# Changing a minibinder against a Streptomyces acyl carrier protein

Target, an acyl carrier protein from Streptomyces: MSLYEPVRQCMSQHFNIPVEEITTNATLNDLGMDSLALIELVCVLKEEVHPGLSDADVAVTPDSTFSQAVQAVEAAVASLNAPTDSFPSAALRAAVQK

Starting binder: SKEEKKRRKRIFKIRALKLALRVLRRSKRESKSEKDKKLLDEIIDEVSDVLRDAKRKNDGGVAELFRDIIDNYSDLFDDDSVNVFKKLEALAQ

Co-folded model of the target and the binder:
């Protein structure tokens, strides 16, 4: 259900970080990850965890904690499944008709 | 120091080229077109050659390579992959 453990394992394997160091409050900087590593992480997560994931949708920085990074990935995945918001022009046209 | 800055730039270039290869190889695996697979192989070979040169202390920039991929071959990639190349270009400048 949560992507916490899948992301943690993926980071450990691909960035050679001991899994015990990937804790809730560790920042990505603390784990040795820079901006380029973050782009790579999202590419790896797209390939191994969730194919619909897009780098444009994942809002993380090196100052993010691991927990915040997981939340950003979960939010990006949730937006892939979100229904389309109401379209104002359709509502406007309906109002004018009557 | 100057030598430390050059080493950091070379390490960054190597990392960026390896990520580009990851995206290229993924695009090849996902492609349904043998023509597109052959084009991707040619791009992979070129990026691999640039990576080999970077490991031998080539200080040349790679932003132009990523721009050329975007400008000439974007139709081989999905939007996410093009976005990765755009971010790589920006970081390489």
């Amino acid at each position: 259900m949560s992507l916490y453990e899948p992301v943690r394992q993926c980071m450990s394997q691909h960035f050679n970080i001991p899994v015990e160091e990937i804790t809730t409050n560790a920042t990505l900087n603390d784990l040795g990850m820079d901006s380029l590593a973050l782009i790579e992480l999202v590419c790896v997560l797209k390939e191994e965890v969730h194919p619909g994931l897009s780098d444009a949708d994942v809002a993380v920085t090196p100052d993010s904690t691991f927990s915040q990074a997981v939340q950003a990935v979960e939010a990006a995945v949730a937006s892939l499944n979100a229904p389309t918001d109401s379209f104002p022009s359709a509502a406007l046209r309906a109002a004018v008709q009557k | 120091s100057k030598e430390e800055k050059k080493r950091r730039k070379r390490i960054f270039k190597i990392r960026a080229l390896k990520l580009a290869l990851r995206v290229l190889r993924r695009s090849k695996r996902e492609s349904k077109s043998e023509k597109d697979k052959k084009l991707l192989d040619e791009i992979i070979d070129e990026v691999s050659d640039v990576l080999r040169d970077a490991k031998r202390k080539n200080d040349g920039g790679v932003a132009e390579l990523f721009r050329d991929i975007i400008d000439n071959y974007s139709d081989l990639f999905d939007d996410d992959s093009v976005n990765v190349f755009k971010k790589l270009e920006a970081l390489a400048q």

All structures and outcomes here came from prediction rather than laboratory measurement.

## p.Phe12Tyr and p.Leu91Met

The p.Phe12Tyr, p.Leu91Met variant was predicted to enhance affinity and became the baseline. In the binder's first helix, Tyr12 lay against target Leu36, as phenylalanine had. In its fourth helix, Met91 kept leucine's contacts with target Ser35 and Leu36 and also reached Ile39. The longer, flexible side chain may have covered this hydrophobic patch better, though neither change was tested alone.

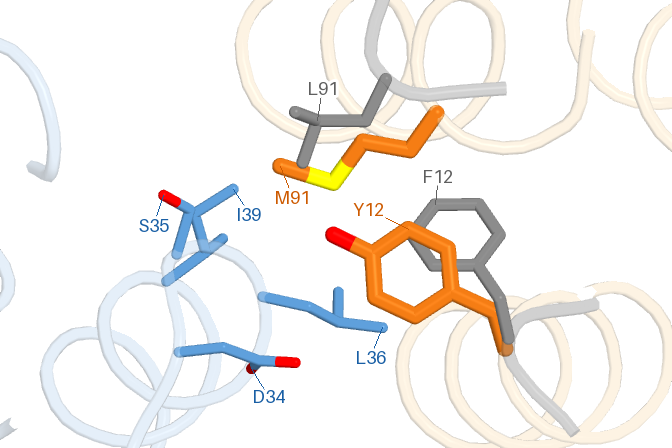
Binder p.Phe12Tyr and p.Leu91Met beside target Asp34, Ser35, Leu36 and Ile39, with old side chains gray, new ones orange and target residues blue. Only one of the repeated predictions is pictured each time, with dashes for its possible hydrogen bonds; a bond that most other predictions lack is treated as absent in the text.

## p.Arg15Lys and p.Asp79Glu

The predicted effect of p.Arg15Lys with p.Asp79Glu was strongly detrimental. Like arginine, binder Lys15 formed a salt bridge with target Asp34 and touched Leu36. Position 79, in helix 4, had no consistent target contact either way. Binder Arg26 stopped resting against target Lys46, but the contacts hardly explained so large a drop.

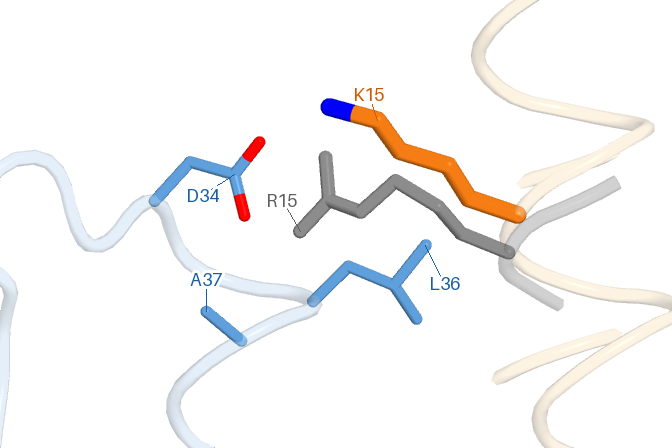
Binder p.Arg15Lys with target Asp34, Leu36 and Ala37.

## p.Ser27Thr

Judged against the baseline, p.Ser27Thr conferred essentially no change in predicted binding and was not kept. Neither serine nor threonine at this helix 1 position engaged the target consistently.

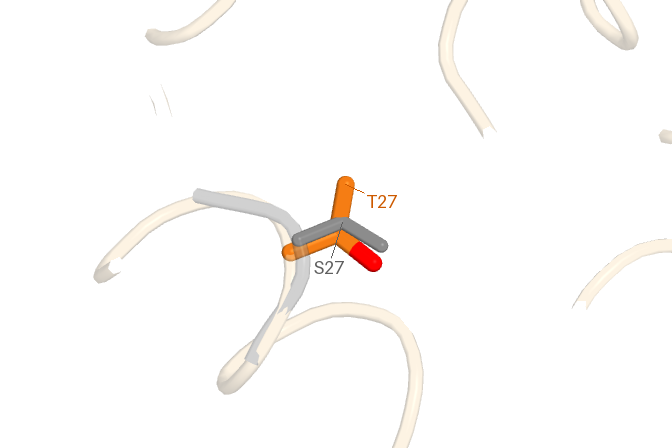
Binder p.Ser27Thr, with no target residue near enough to draw.

## p.Leu24Ala and p.Val84Ile

Together, p.Leu24Ala and p.Val84Ile were affinity-enhancing in the model, and both entered the baseline. Position 24, in helix 1, made no lasting target contact. In helix 4, Ile84 met target Ile39 as valine had, and its extra carbon may have improved the fit, although the pairing left the credit uncertain. The gain came despite losing the salt bridge from binder Arg26 to target Glu47 and the hydrogen bond from binder Asp80 to target Ser54.

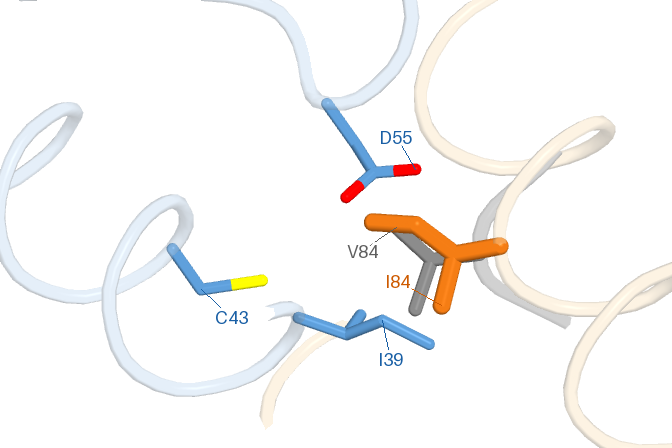
Binder p.Val84Ile with target Ile39, Cys43 and Asp55.

## p.Lys2Leu and p.Asp75Glu

From p.Lys2Leu with p.Asp75Glu, no real effect on affinity was expected, and the baseline stood. Neither site, in helices 1 and 3 respectively, engaged the target before or after. Binder Arg29 gained a salt bridge to target Glu47, to no evident advantage.

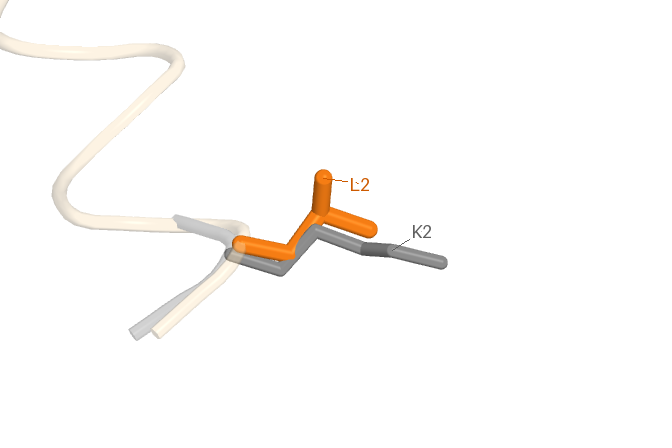
Binder p.Lys2Leu, with no target residue in drawing range.

## p.Leu19Met and p.Lys87His

Relative to the baseline, p.Leu19Met with p.Lys87His greatly diminished predicted binding. The variant could not be placed reliably on the target. Binder Leu19, in helix 1, had nestled against target Ile39, Glu40 and Cys43, while Lys87, in helix 4, had touched Ile39 and paired with Asp55. Methionine lacks leucine's branching and histidine is shorter than lysine and mostly uncharged, so either could have been responsible.

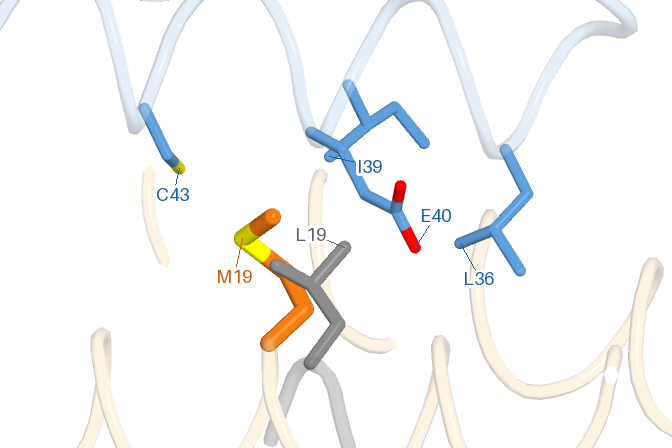
Binder p.Leu19Met with target Leu36, Ile39, Glu40 and Cys43.

## p.Asp80Leu and p.Asn83Val

The p.Asp80Leu, p.Asn83Val variant reduced computed affinity sharply. In helix 4, binder Asp80 had formed a salt bridge with target Lys46, touched Ser54 and hydrogen-bonded to the Asp55 backbone; Asn83 had also hydrogen-bonded to Asp55. Leu80 merely leaned on Val42, Lys46, Ser54 and Asp55, and Val83 only grazed Asp55 and Ala56. Binder Lys87 lost its bridge to Asp55, though Arg26 regained its bridge to Glu47. Hydrophobic contact was apparently a poor substitute for this polar network.

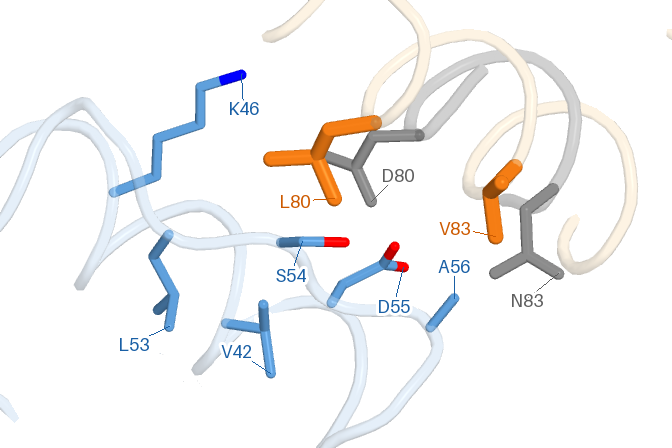
Binder p.Asp80Leu and p.Asn83Val with target Val42, Lys46 and Leu53 through Ala56.

## p.Arg22Tyr and p.Asp80Leu

Combining p.Arg22Tyr with p.Asp80Leu was predicted to be highly detrimental, and no dependable binding arrangement emerged. Binder Arg22, in helix 1, had lain against target Glu47 in a salt bridge, and Asp80 had paired with target Lys46. Both replacements were uncharged, plausibly leaving these neighboring target charges poorly compensated.

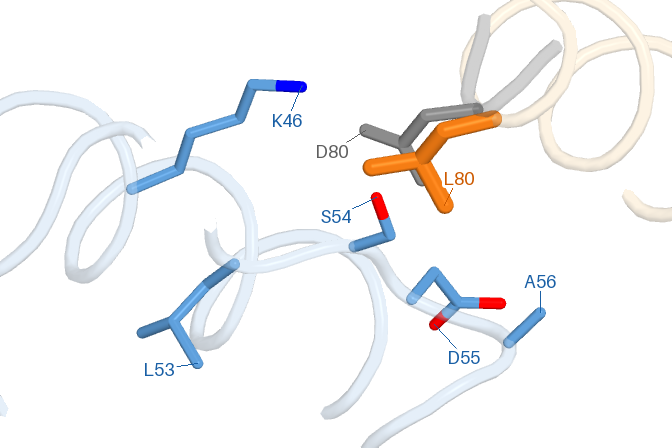
Binder p.Asp80Leu, overlaid on the earlier design's pose, with target Lys46 and Leu53 through Ala56.

## p.Arg29Lys and p.Lys87Asp

Compared with the baseline, p.Arg29Lys with p.Lys87Asp gave much weaker modelled binding. Binder Arg29, in helix 1, had only brushed target Glu47, and lysine made no regular contact. Asp87 still touched target Ile39 but put a negative charge beside Asp55, where lysine had supplied a salt bridge. Binder Asn83 also lost its hydrogen bond to Asp55. Charge reversal was the likelier cause.

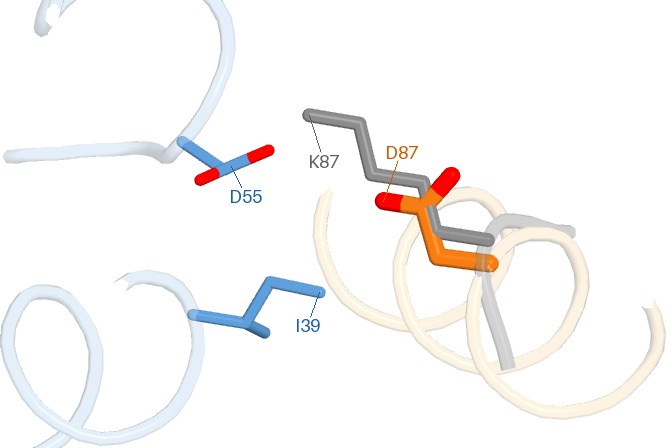
Binder p.Lys87Asp with target Ile39 and Asp55.

## p.Lys35Glu and p.Tyr73His

The p.Lys35Glu, p.Tyr73His variant was affinity-neutral in the prediction and was set aside. These binder positions, in helices 2 and 3, had no persistent target contacts in either form. The salt bridge from binder Asp78 to target Lys46 disappeared, suggesting that it contributed little.

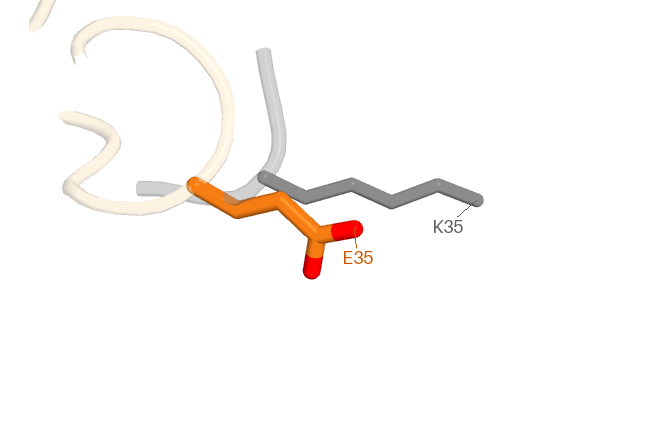
Binder p.Lys35Glu, with no target residue close enough to show.

## p.Arg26Trp and p.Asn83Tyr

The expected effect of p.Arg26Trp with p.Asn83Tyr was detrimental. In helix 1, Trp26 removed arginine's like-charge encounter with target Lys46 and lay against both Lys46 and Glu47. Tyr83 traded asparagine's hydrogen bond to target Asp55 for packing against Asp55 and Ala56, while binder Asp80 recovered its hydrogen bond to Ser54. Bulky rings may have suited these charged surroundings poorly, but their separate effects were unresolved.

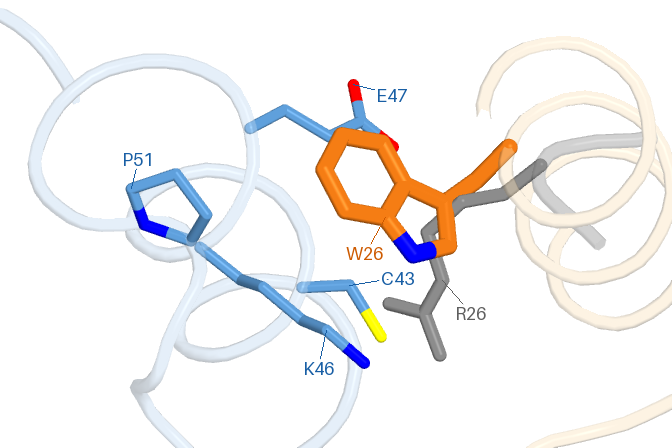
Binder p.Arg26Trp with target Cys43, Lys46, Glu47 and Pro51.

## p.Ala20Gly

Against the baseline, p.Ala20Gly conferred improved predicted binding and was carried forward. Neither residue at this helix 1 position contacted the target consistently, and binder Asp78 lost its bridge to target Lys46. The contacts did not explain the gain, and glycine ordinarily destabilizes a helix.

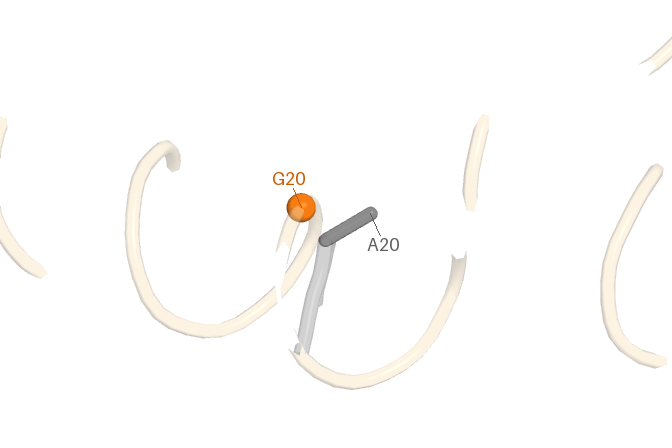
Binder p.Ala20Gly, with no target residue near enough to appear.

## p.Asp80Glu

On its own, p.Asp80Glu was predicted to be strongly affinity-reducing. Binder Glu80 retained the salt bridge to target Lys46 and the contact with Ser54, but lost the hydrogen bond to the Asp55 backbone and brought its charge close to that residue's carboxylate. Binder Asn83 lost its bond to Asp55 too. One extra methylene sufficed, implying that this site depended on reach as well as charge.

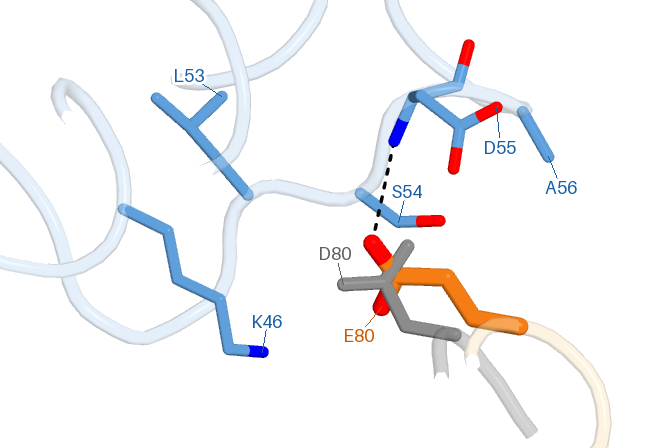
Binder p.Asp80Glu with target Lys46 and Leu53 through Ala56.

## p.Leu19Met and p.Arg22Asn

The computed effect of p.Leu19Met with p.Arg22Asn was severely detrimental, leaving no trustworthy model of the complex. Short, neutral asparagine could not reproduce binder Arg22's salt bridge to target Glu47, and methionine may have disturbed Leu19's fit against target Ile39, Glu40 and Cys43. Both Met19 variants lost a reliable placement, but each also removed a charged contact.

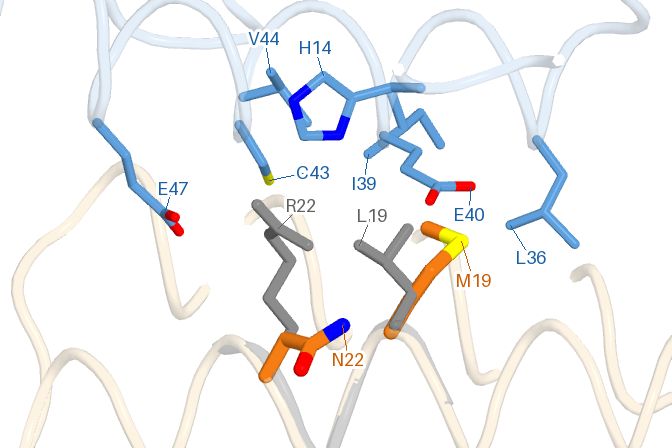
Binder p.Leu19Met and p.Arg22Asn, overlaid on the earlier design's pose, with target His14, Leu36, Ile39, Glu40, Cys43, Val44 and Glu47.

## p.Arg26Ile and p.Ser81Ala

Set against the baseline, p.Arg26Ile with p.Ser81Ala markedly diminished predicted binding. Binder Ile26 touched target Glu47 instead of Lys46, position 81 in helix 4 remained without a stable target contact, and Asn83 lost its hydrogen bond to target Asp55. As with tryptophan, removing the apparent repulsion from Lys46 brought no net benefit, perhaps because a long, polar side chain better suited this charged surface.

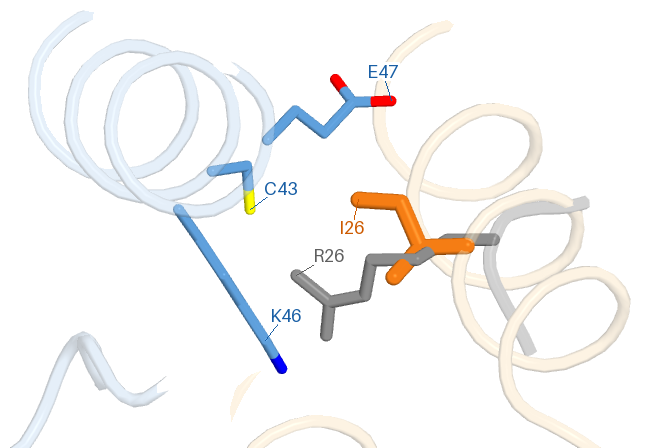
Binder p.Arg26Ile with target Cys43, Lys46 and Glu47.

## p.Arg22His and p.Asp79Leu

The p.Arg22His, p.Asp79Leu variant was strongly affinity-reducing in the model. Binder His22 offered target Glu47 a hydrogen bond in place of a salt bridge, while position 79 again had no sustained contact. Binder Leu19 lost touch with target Cys43 and Asn83 lost its bond to Asp55, though Asp80 gained one to Ser54. As with tyrosine and asparagine, losing arginine's charge and reach was a plausible cause, never isolated.

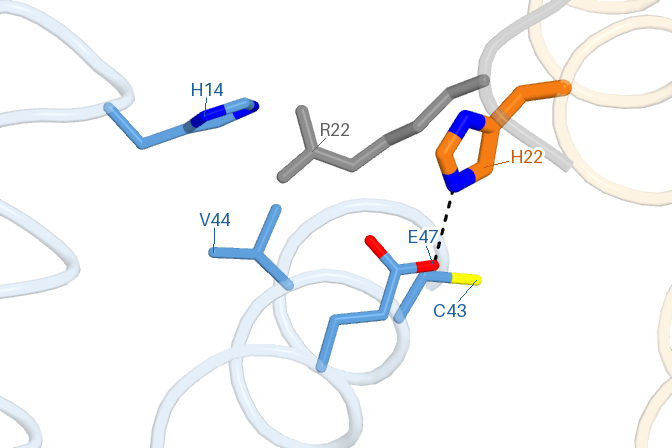
Binder p.Arg22His with target His14, Cys43, Val44 and Glu47.

## p.Ile84Phe

For p.Ile84Phe, the predicted effect on affinity was strongly detrimental. Binder Phe84 kept isoleucine's contact with target Ile39 and extended to Cys43 and Asp55, while Asn83 lost its hydrogen bond to Asp55. The ring probably crowded a space that had accommodated valine and isoleucine, so broader contact did not mean a better fit.

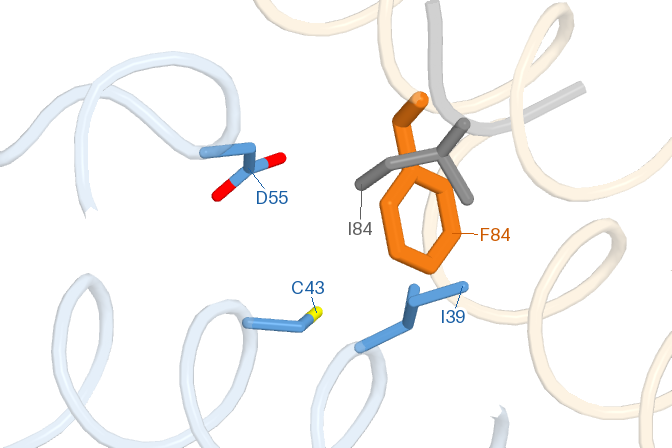
Binder p.Ile84Phe with target Ile39, Cys43 and Asp55.

## p.Arg15Ile and p.Met91His

Judged against the baseline, p.Arg15Ile with p.Met91His conferred far poorer predicted binding, and the complex could not be modelled with confidence. Isoleucine could not replace binder Arg15's salt bridge to target Asp34, and histidine introduced a polar ring where Met91 had covered target Ser35, Leu36 and Ile39. Either might have loosened this end of the interface.

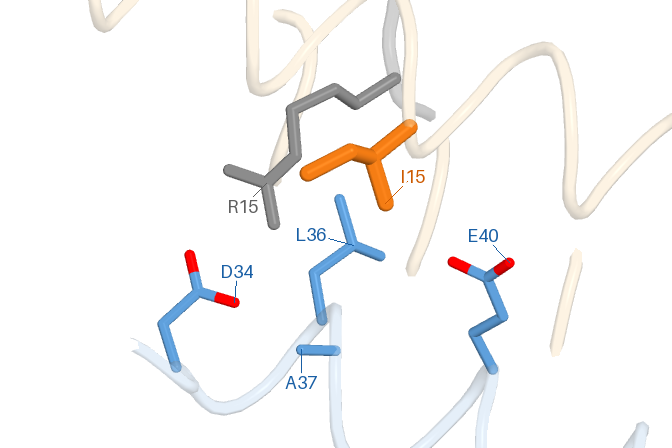
Binder p.Arg15Ile with target Asp34, Leu36, Ala37 and Glu40.

## The final design and what the target favored

The best design carried p.Phe12Tyr, p.Ala20Gly, p.Leu24Ala, p.Val84Ile and p.Leu91Met. It had a confidently modelled interface and was predicted to bind far better than the starting binder.

Final binder: SKEEKKRRKRIYKIRALKLGLRVARRSKRESKSEKDKKLLDEIIDEVSDVLRDAKRKNDGGVAELFRDIIDNYSDLFDDDSVNIFKKLEAMAQ

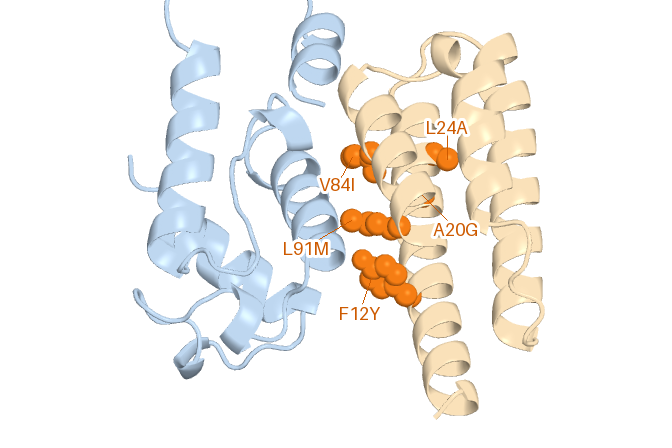
The final complex, with the target pale blue, the binder pale orange and side chains differing from the start as orange spheres.

The predictions favored a snug hydrophobic center built from helices 1 and 4. Binder Tyr12 and Met91 covered target Leu36, while Leu19, Ile84 and Met91 gathered around target Ile39. Position 84 suited a branched aliphatic side chain, and leucine remained the safer choice at 19.

Around that center, they favored matched charges: binder Arg15 for target Asp34, Arg22 and Arg29 for Glu47, and Lys87 for Asp55, with Asn83 adding a hydrogen bond there. Position 80 called for aspartate, short enough to engage both target Lys46 and the Asp55 backbone. Binder Arg26 was worth keeping despite its proximity to Lys46.

The clearest things to avoid, each tested alone, were glutamate at 80 and phenylalanine at 84. With less certainty, since the changes came in pairs, the predictions also disfavored an acid at 87, hydrophobic replacements at 26, 80 or 83, and giving up arginine at 15 or 22.